# Fitting a minibinder to the helices of a FlgN family protein

A surface that mixes oily and charged side chains poses a chemical problem: a binder has to cover the nonpolar patches without stranding polar groups away from water. Here that surface is a mostly helical face of a FlgN family protein from Bacillales, and the design is an 82-residue minibinder.

Target sequence: MSAEALFENMAKLIRLHKSLSELSARKTGIIKAGDTEALSQILKEEQTHVAAIRRIENDRQKTAAALVPGKANPTISDCLEVLSLPDQEKLAVLTEELADAILHIKEANDLNQQLLDQSLQYINVSMNLMRPQPENINYGPAAGQQNKQLPSQGLFNSKA

Starting binder: MKISFASIPLGEDDELTTPEERQARIELREKIFERIERAKERFAEEFGNSENPQNRWQDRLFLRMFMPPDDLEAYLERRKKQ

The predicted pose of the binder on its target:
């Protein structure tokens, strides 16, 4: 079956993940600014990208199954075993590029989650001071408010 | 997960003219399979560090390329225990 269809699916996944990575980087600035309207818009764009990625991944699985007919769920290694040497090299390059793109998104997602958690932690500390309540004000170490705020602000400023 | 070198196509070997060219193709295939394994390993190095749901589906999407669905679930369970 067509190795070119598999490569096209991989290339689309890479492009979508790179675009999603750019969205995640802009999201960092939006979260730091507290711009809830911009955050709502970027979340919608993220959902559109996730939906497209899911569709293309489904297409990739079908293309791989067609390429290796005897296996319902062929792996990249199964595909390599039936491909010519030039096509093996193409698939390996595309796989590496996809891994890089995904690892980039994972870094951005983790940063954005830390920012959101710090904002919620900061709000909880403020609410707890107005309510004489929980002893777990900083959600762990004293570094929570002072240490987490300082390093996180430095990271966000350097990314802006 | 394992990369098999025993699957080098015989037809491609038959098209080579010299032992040196055949050996070069074998080495190139080995390097290609190593690149794939390295890409997977880079991803796996960060698997246990993320409890972010957005990263979990990304992990599954990429790892799914290296193993069938049932094997993926078994792999993820083993990684949780390490």
């Amino acid at each position: 079956m067509s190795a070119e269809a598999l490569f096209e699916n991989m290339a689309k996944l890479i492009r979508l993940h790179k675009s999603l990575s750019e969205l995640s980087a802009r999201k960092t600035g939006i979260i730091k600014a507290g711009d809830t309207e911009a955050l709502s818009q970027i979340l919608k764009e993220e959902q559109t990208h996730v939906a497209a990625i899911r569709r293309i991944e489904n297409d990739r699985q079908k293309t791989a199954a067609a390429l290796v007919p005897g296996k319902a769920n062929p792996t990249i290694s199964d595909c390599l075993e039936v491909l010519s040497l030039p096509d093996q090299e193409k698939l390996a390059v595309l796989t590496e590029e996809l891994a890089d793109a995904i690892l980039h998104i994972k870094e951005a997602n983790d940063l954005n989650q830390q920012l959101l958690d710090q904002s919620l932690q900061y709000i909880n500390v403020s609410m707890n001071l107005m309510r004489p309540q929980p002893e777990n004000i900083n959600y762990g170490p004293a570094a929570g408010q002072q240490n987490k705020q300082l390093p996180s602000q430095g990271l966000f400023n350097s990314k802006a | 997960m394992k990369i098999s070198f025993a699957s080098i196509p015989l037809g491609e070997d038959d098209e080579l003219t010299t032992p040196e060219e055949r050996q070069a193709r074998i080495e190139l295939r080995e390097k290609i399979f190593e690149r794939i394994e390295r890409a997977k390993e880079r991803f796996a190095e960060e698997f246990g560090n993320s409890e972010n749901p957005q990263n979990r589906w990304q992990d599954r999407l990429f790892l799914r390329m290296f193993m069938p669905p049932d094997d993926l679930e078994a792999y993820l369970e083993r990684r949780k225990k390490q």

All structures are computed, and the verdicts rest on predicted interface quality, with no affinity measured. Each round changes the binder and compares it with the reference, the best design so far.

## The two main helices and their neighboring loops

Round 1: What do S4N, I36W, M65Y and M67E do together? Binder Ile36 rests on target Ala92 and Thr95, and Met65 on target Met10, Arg60, Ile76 and Leu98. Met67 grazes target Thr75, while Ser4 has no steady partner.

Result: The modelled interface deteriorates, and the changes are dropped. The pose shifts, with Trp36 reaching target Leu80 and Tyr65 hydrogen-bonding to target Glu57 but leaving Met10. Glu67 lies near target Asp78, so charge repulsion may contribute, as may the added bulk.

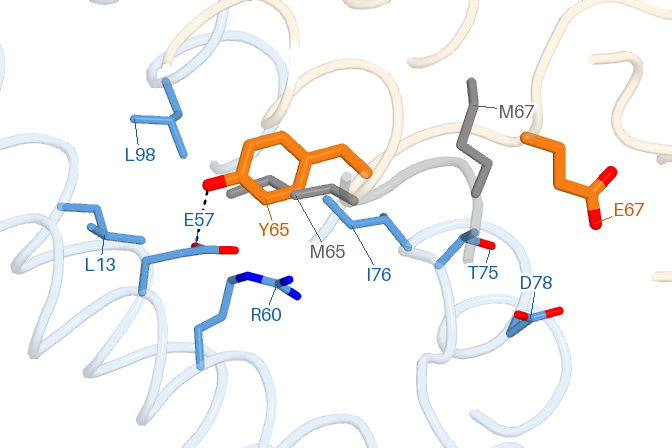
M65Y and M67E near target Glu57, Arg60, Ile76 and Asp78, with old side chains gray, new ones orange and target residues blue. Only one of the repeated predictions is pictured each time, with dashes for its possible hydrogen bonds; the text follows the consensus of the predictions, so the two can differ.

Round 2: How does S7M fare, given that this loop serine hydrogen-bonds to target Glu81?

Result: Predicted binding is about the same, and serine stays. Methionine packs against Glu81 instead, suggesting that the hydrogen bond is replaceable.

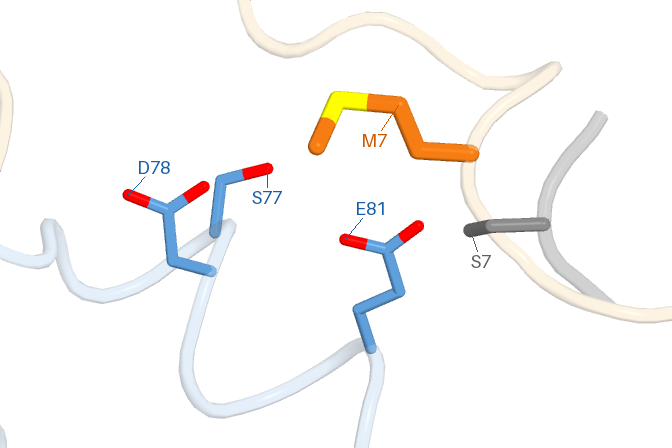
S7M beside target Ser77, Asp78 and Glu81.

Round 3: What follows from N55F? Binder Asn55, on the second helix, hydrogen-bonds to target Asn109, Asp110 and the backbone of Lys106.

Result: This is a poorer predicted binder, so asparagine remains. The ring touches Asn109 but cannot make those hydrogen bonds, and binder Asn52 and Gln54 also lose their hold on Asn109. This polar patch seems to need a polar partner.

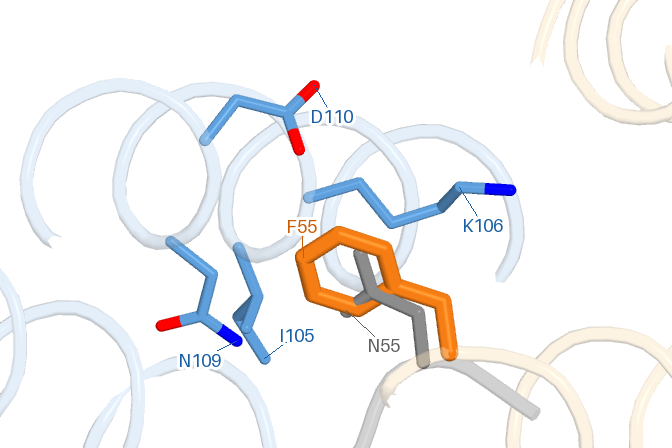
N55F with target Lys106, Asn109 and Asp110.

Round 4: What is the effect of E46A, where the first helix only brushes target Leu103 and Lys106?

Result: The modelled interface holds level, and the reference stands. Ala46 hydrogen-bonds to Lys106 through its backbone, and the glutamate side chain probably contributes little.

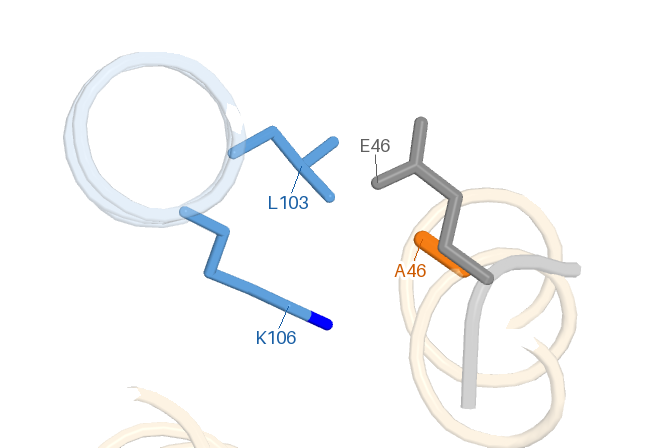
E46A next to target Leu103 and Lys106.

Round 5: How do I32K, F33W, E46D and F66W combine? Binder Ile32 lies against target Gln88 and Glu89, and Phe33 against target Leu80. Glu46 and Phe66 make only glancing contact.

Result: There is no clear predicted difference, and nothing is kept. Lys32 hydrogen-bonds to Gln88, Asp46 bonds through its backbone to target Lys106, Trp33 spreads over target Ser77, Leu80 and Glu81, and Trp66 meets target Ile76 and Thr95. Binder Arg25 and Arg29 slip off target Leu85, so gains and losses may cancel.

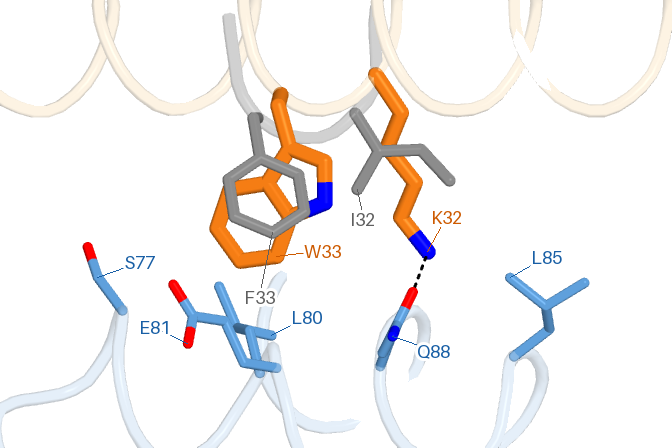
I32K and F33W near target Leu80, Glu81 and Gln88, with the old binder superimposed on the new pose.

Round 6: What comes of S4E, R29Y, Q54D and F62Y? Binder Phe62 sits among target Thr95, Leu98, Ala99 and Ile102. Arg29 touches target Leu85 and hydrogen-bonds to Gln88, Gln54 touches target Asn109, and Ser4 is free of the target.

Result: The modelled interface deteriorates sharply, and the set is discarded. Tyr29 packs on Gln88 and Asp54 stays on Asn109, while Tyr62 retains only Ile102. A hydroxyl may fit badly in this largely nonpolar patch, though its effect is not tested alone.

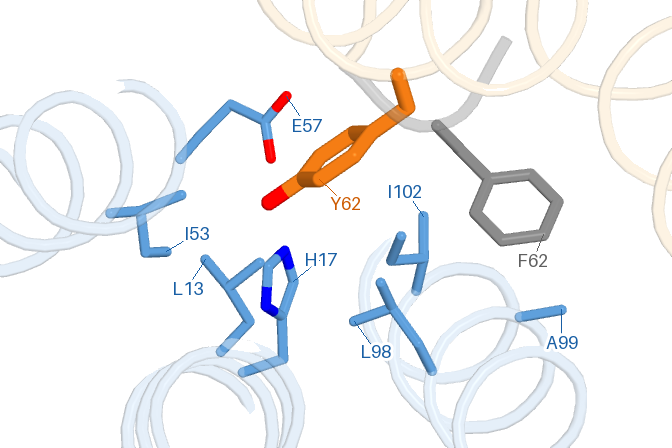
F62Y among target His17, Leu98, Ala99 and Ile102.

## The N-terminal loop

Round 7: Does E12F matter, when binder Glu12 has no steady contact with the target?

Result: The variant is a better predicted binder and becomes the reference. Phe12 has no steady contact either. Elsewhere, binder Asn52 gains a hydrogen bond to target Asp110, while Asn55 loses its hydrogen bond and Asp59 its salt bridge to target Lys106. These contacts do not explain the gain.

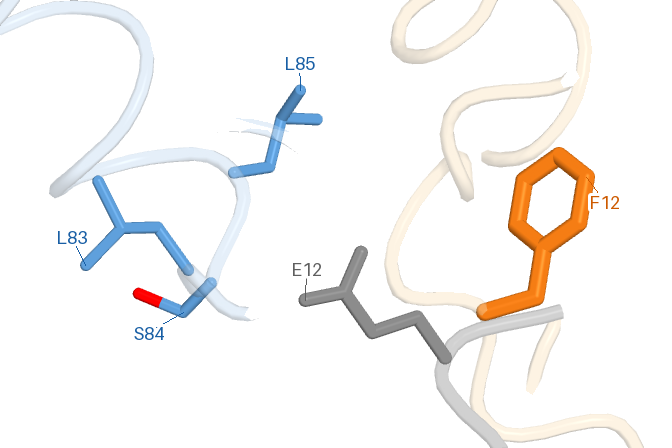
E12F with target Leu83, Ser84 and Leu85.

## The helical face and its rim

Round 8: What happens with Q58L and M65F? In the current reference, binder Gln58 touches target Ile102, and Met65 touches target Met10 and Thr95 while bonding backbone to backbone with Ile76.

Result: The modelled interface improves, and both changes carry forward. Leu58 covers target Ile102 and Ile105. Phe65 keeps the backbone bond and lies against target Met10, Arg60 and Leu98. Both plausibly bury more nonpolar surface, but their shares cannot be separated.

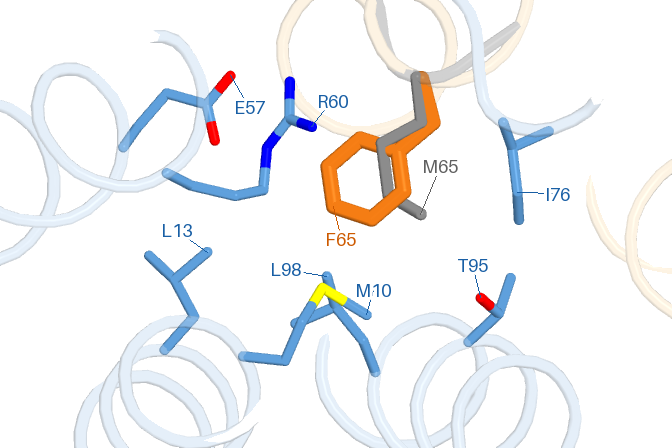
M65F among target Met10, Arg60, Ile76 and Leu98.

Round 9: Where do L28E, F43M, L61G and F66A lead? Binder Leu28, Phe43, Leu61 and Phe66 rest on target Leu85, Ala99, Glu57 and Ile76, respectively.

Result: A better predicted binder emerges and takes over as the reference, with all four changes. Met43 extends across target Ala99, Ile102 and Leu103, Glu28 stays on Leu85, and Gly61 and Ala66 scarcely reach the target. Binder Arg29 gains a salt bridge to target Glu81. A flexible methionine and less bulk nearby may let the helices settle more closely.

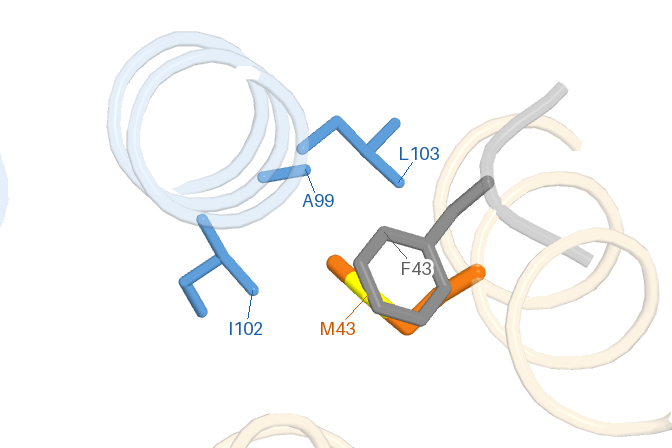
F43M against target Ala99, Ile102 and Leu103.

Round 10: What about F33N, P53V, F65L and M67E? Binder Phe33 covers target Ser77, Leu80 and Glu81, and Phe65 now nestles among target Met10, Arg60, Ala64, Pro74, Thr75, Ile76 and Cys79. Met67 skims Thr75, and Pro53 has no lasting contact.

Result: The design is a far poorer predicted binder and is set aside. No pose is modelled with confidence, so new contacts cannot be read. Losing both rings is a plausible cause, though Glu67, also present in round 1, or Val53 could contribute.

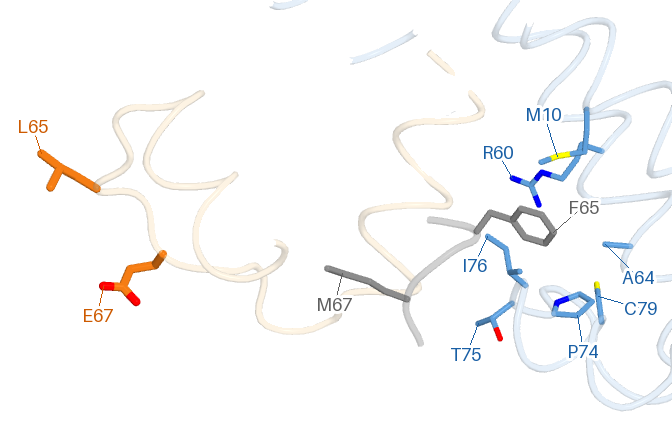
F65L and M67E near target Met10, Arg60, Thr75 and Ile76, with the variant superimposed on the earlier design's pose.

Round 11: How does the binder respond to L10F, E28T, F47Y and A66E? Its Phe47 packs against target Ile102, Leu103 and Lys106. Glu28 touches target Leu85, Ala66 just reaches target Ile76, and Leu10 has no steady partner.

Result: The modelled interface deteriorates greatly, leaving the reference in place. Tyr47 keeps only Lys106, Thr28 remains on Leu85, and Phe10 stays unengaged. Glu66 grazes target Thr75, while binder Phe65 loses target Ala64 and Pro74. Polar groups at 47 and 66 may disturb the nonpolar packing.

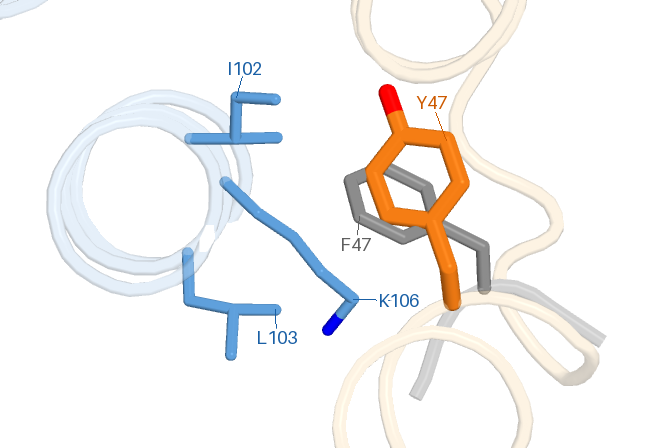
F47Y beside target Ile102, Leu103 and Lys106.

Round 12: What do A6R and F33R bring? Binder Ala6 makes no steady contact, whereas Phe33 spans target Ser77, Leu80 and Glu81.

Result: Predicted binding hardly moves, and neither change is adopted. Arg6 finds no partner, Arg33 holds only Leu80, and binder Arg29 loses its salt bridge to Glu81. Arginine's long carbon stem may stand in adequately for the ring.

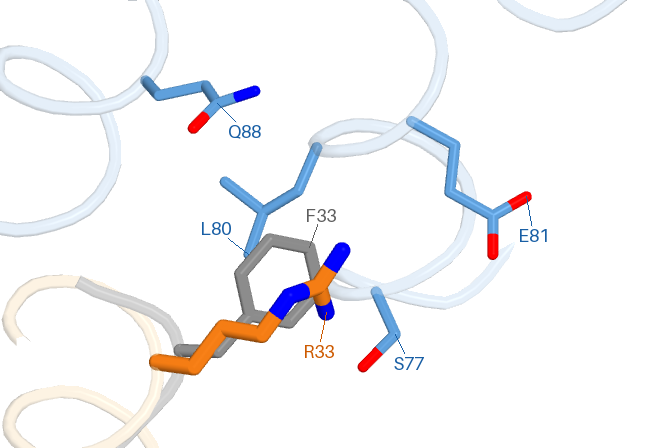
F33R near target Ser77, Leu80, Glu81 and Gln88.

Round 13: How do W57V and F65Y play out? Binder Trp57 leans on target Leu20 and Val50, and Phe65 fills the pocket between target Met10, Arg60 and the stretch from Pro74 to Cys79.

Result: This pair gives a much poorer predicted binder and is not retained. Val57 reaches only Val50. Tyr65 loses target Ala64, Pro74 and Cys79, along with the backbone bond to Ile76. The hydroxyl may unseat the ring, but the smaller residue at 57 could matter as much.

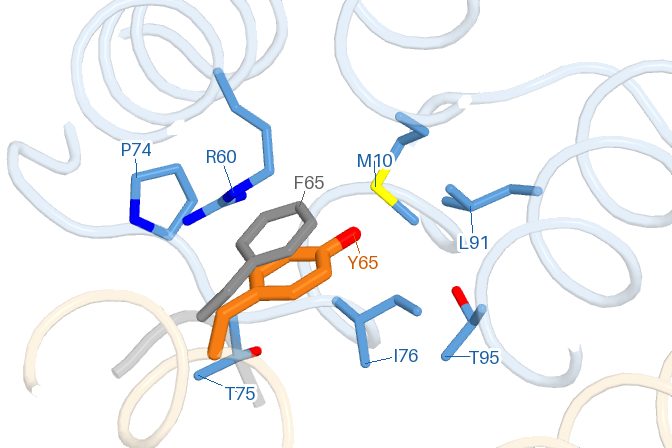
F65Y among target Met10, Arg60, Pro74, Thr75 and Ile76.

Round 14: What does E46A do now that binder Glu46 packs on target Leu103 and forms a salt bridge with Lys106?

Result: The modelled interface is about as good as before, and glutamate stays. Ala46 touches Lys106 and hydrogen-bonds to it through the backbone. The salt bridge appears dispensable, perhaps because water competes for both charges.

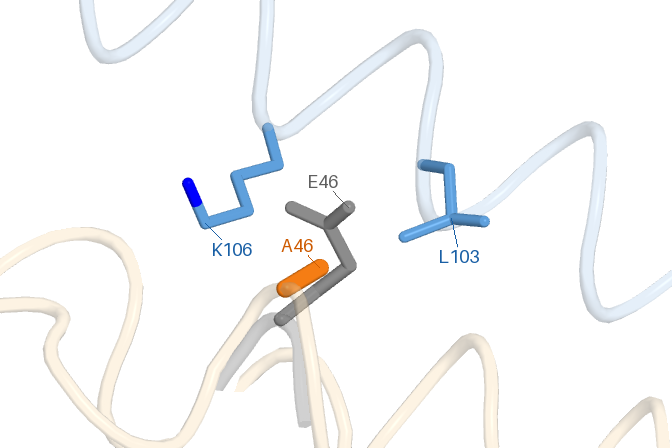
E46A alongside target Leu103 and Lys106.

Round 15: What does A6R do alone, in a loop position with no steady target contact?

Result: Predicted binding is essentially unchanged, and the reference stands. Arg6 again finds no partner, which suggests that F33R is itself roughly neutral in round 12.

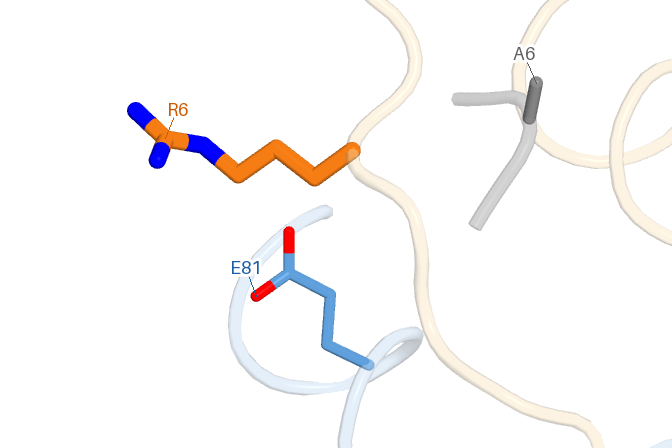
A6R with target Glu81, the old binder superimposed on the new pose.

## The whole interface

The best design is the one from round 9, carrying E12F, L28E, F43M, Q58L, L61G, M65F and F66A. It is a far better predicted binder than the start, with a confidently modelled interface.

Final binder: MKISFASIPLGFDDELTTPEERQARIEEREKIFERIERAKERMAEEFGNSENPQNRWLDRGFLRFAMPPDDLEAYLERRKKQ

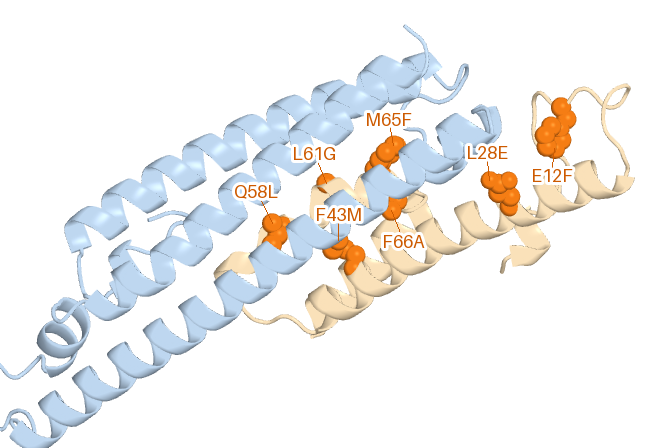
The final complex, with the target pale blue, the binder pale orange and side chains that differ from the start as orange spheres.

What does this target want? The predictions favor a nonpolar center with polar edges. Binder Phe65 fills the pocket by target Met10 and Ile76, while Met43, Phe47, Leu58 and Phe62 cluster around target Ile102. Binder Trp57 covers target Leu20 and Val50, and Ile32 and Ile36 pack near target Leu80 and Ala92. Small residues at binder 61 and 66 accompany this fit.

At the edges, the models favor a hydrogen-bonding residue at binder 55, facing target Asn109 and Asp110. Binder Arg29, Arg35 and Arg42 pair with target Glu81, Glu89, Glu96 and Asp100. Binder positions 6, 7 and 46 tolerate the changes tried, 33 accepts other large side chains, and the predicted benefit of Phe12 remains unexplained.

The predictions argue against phenylalanine at binder 55. They also discourage tyrosine at 47, 62 or 65, glutamate at 66 or 67, and smaller side chains at 57 or 65, although each of those is seen only in combination with other changes.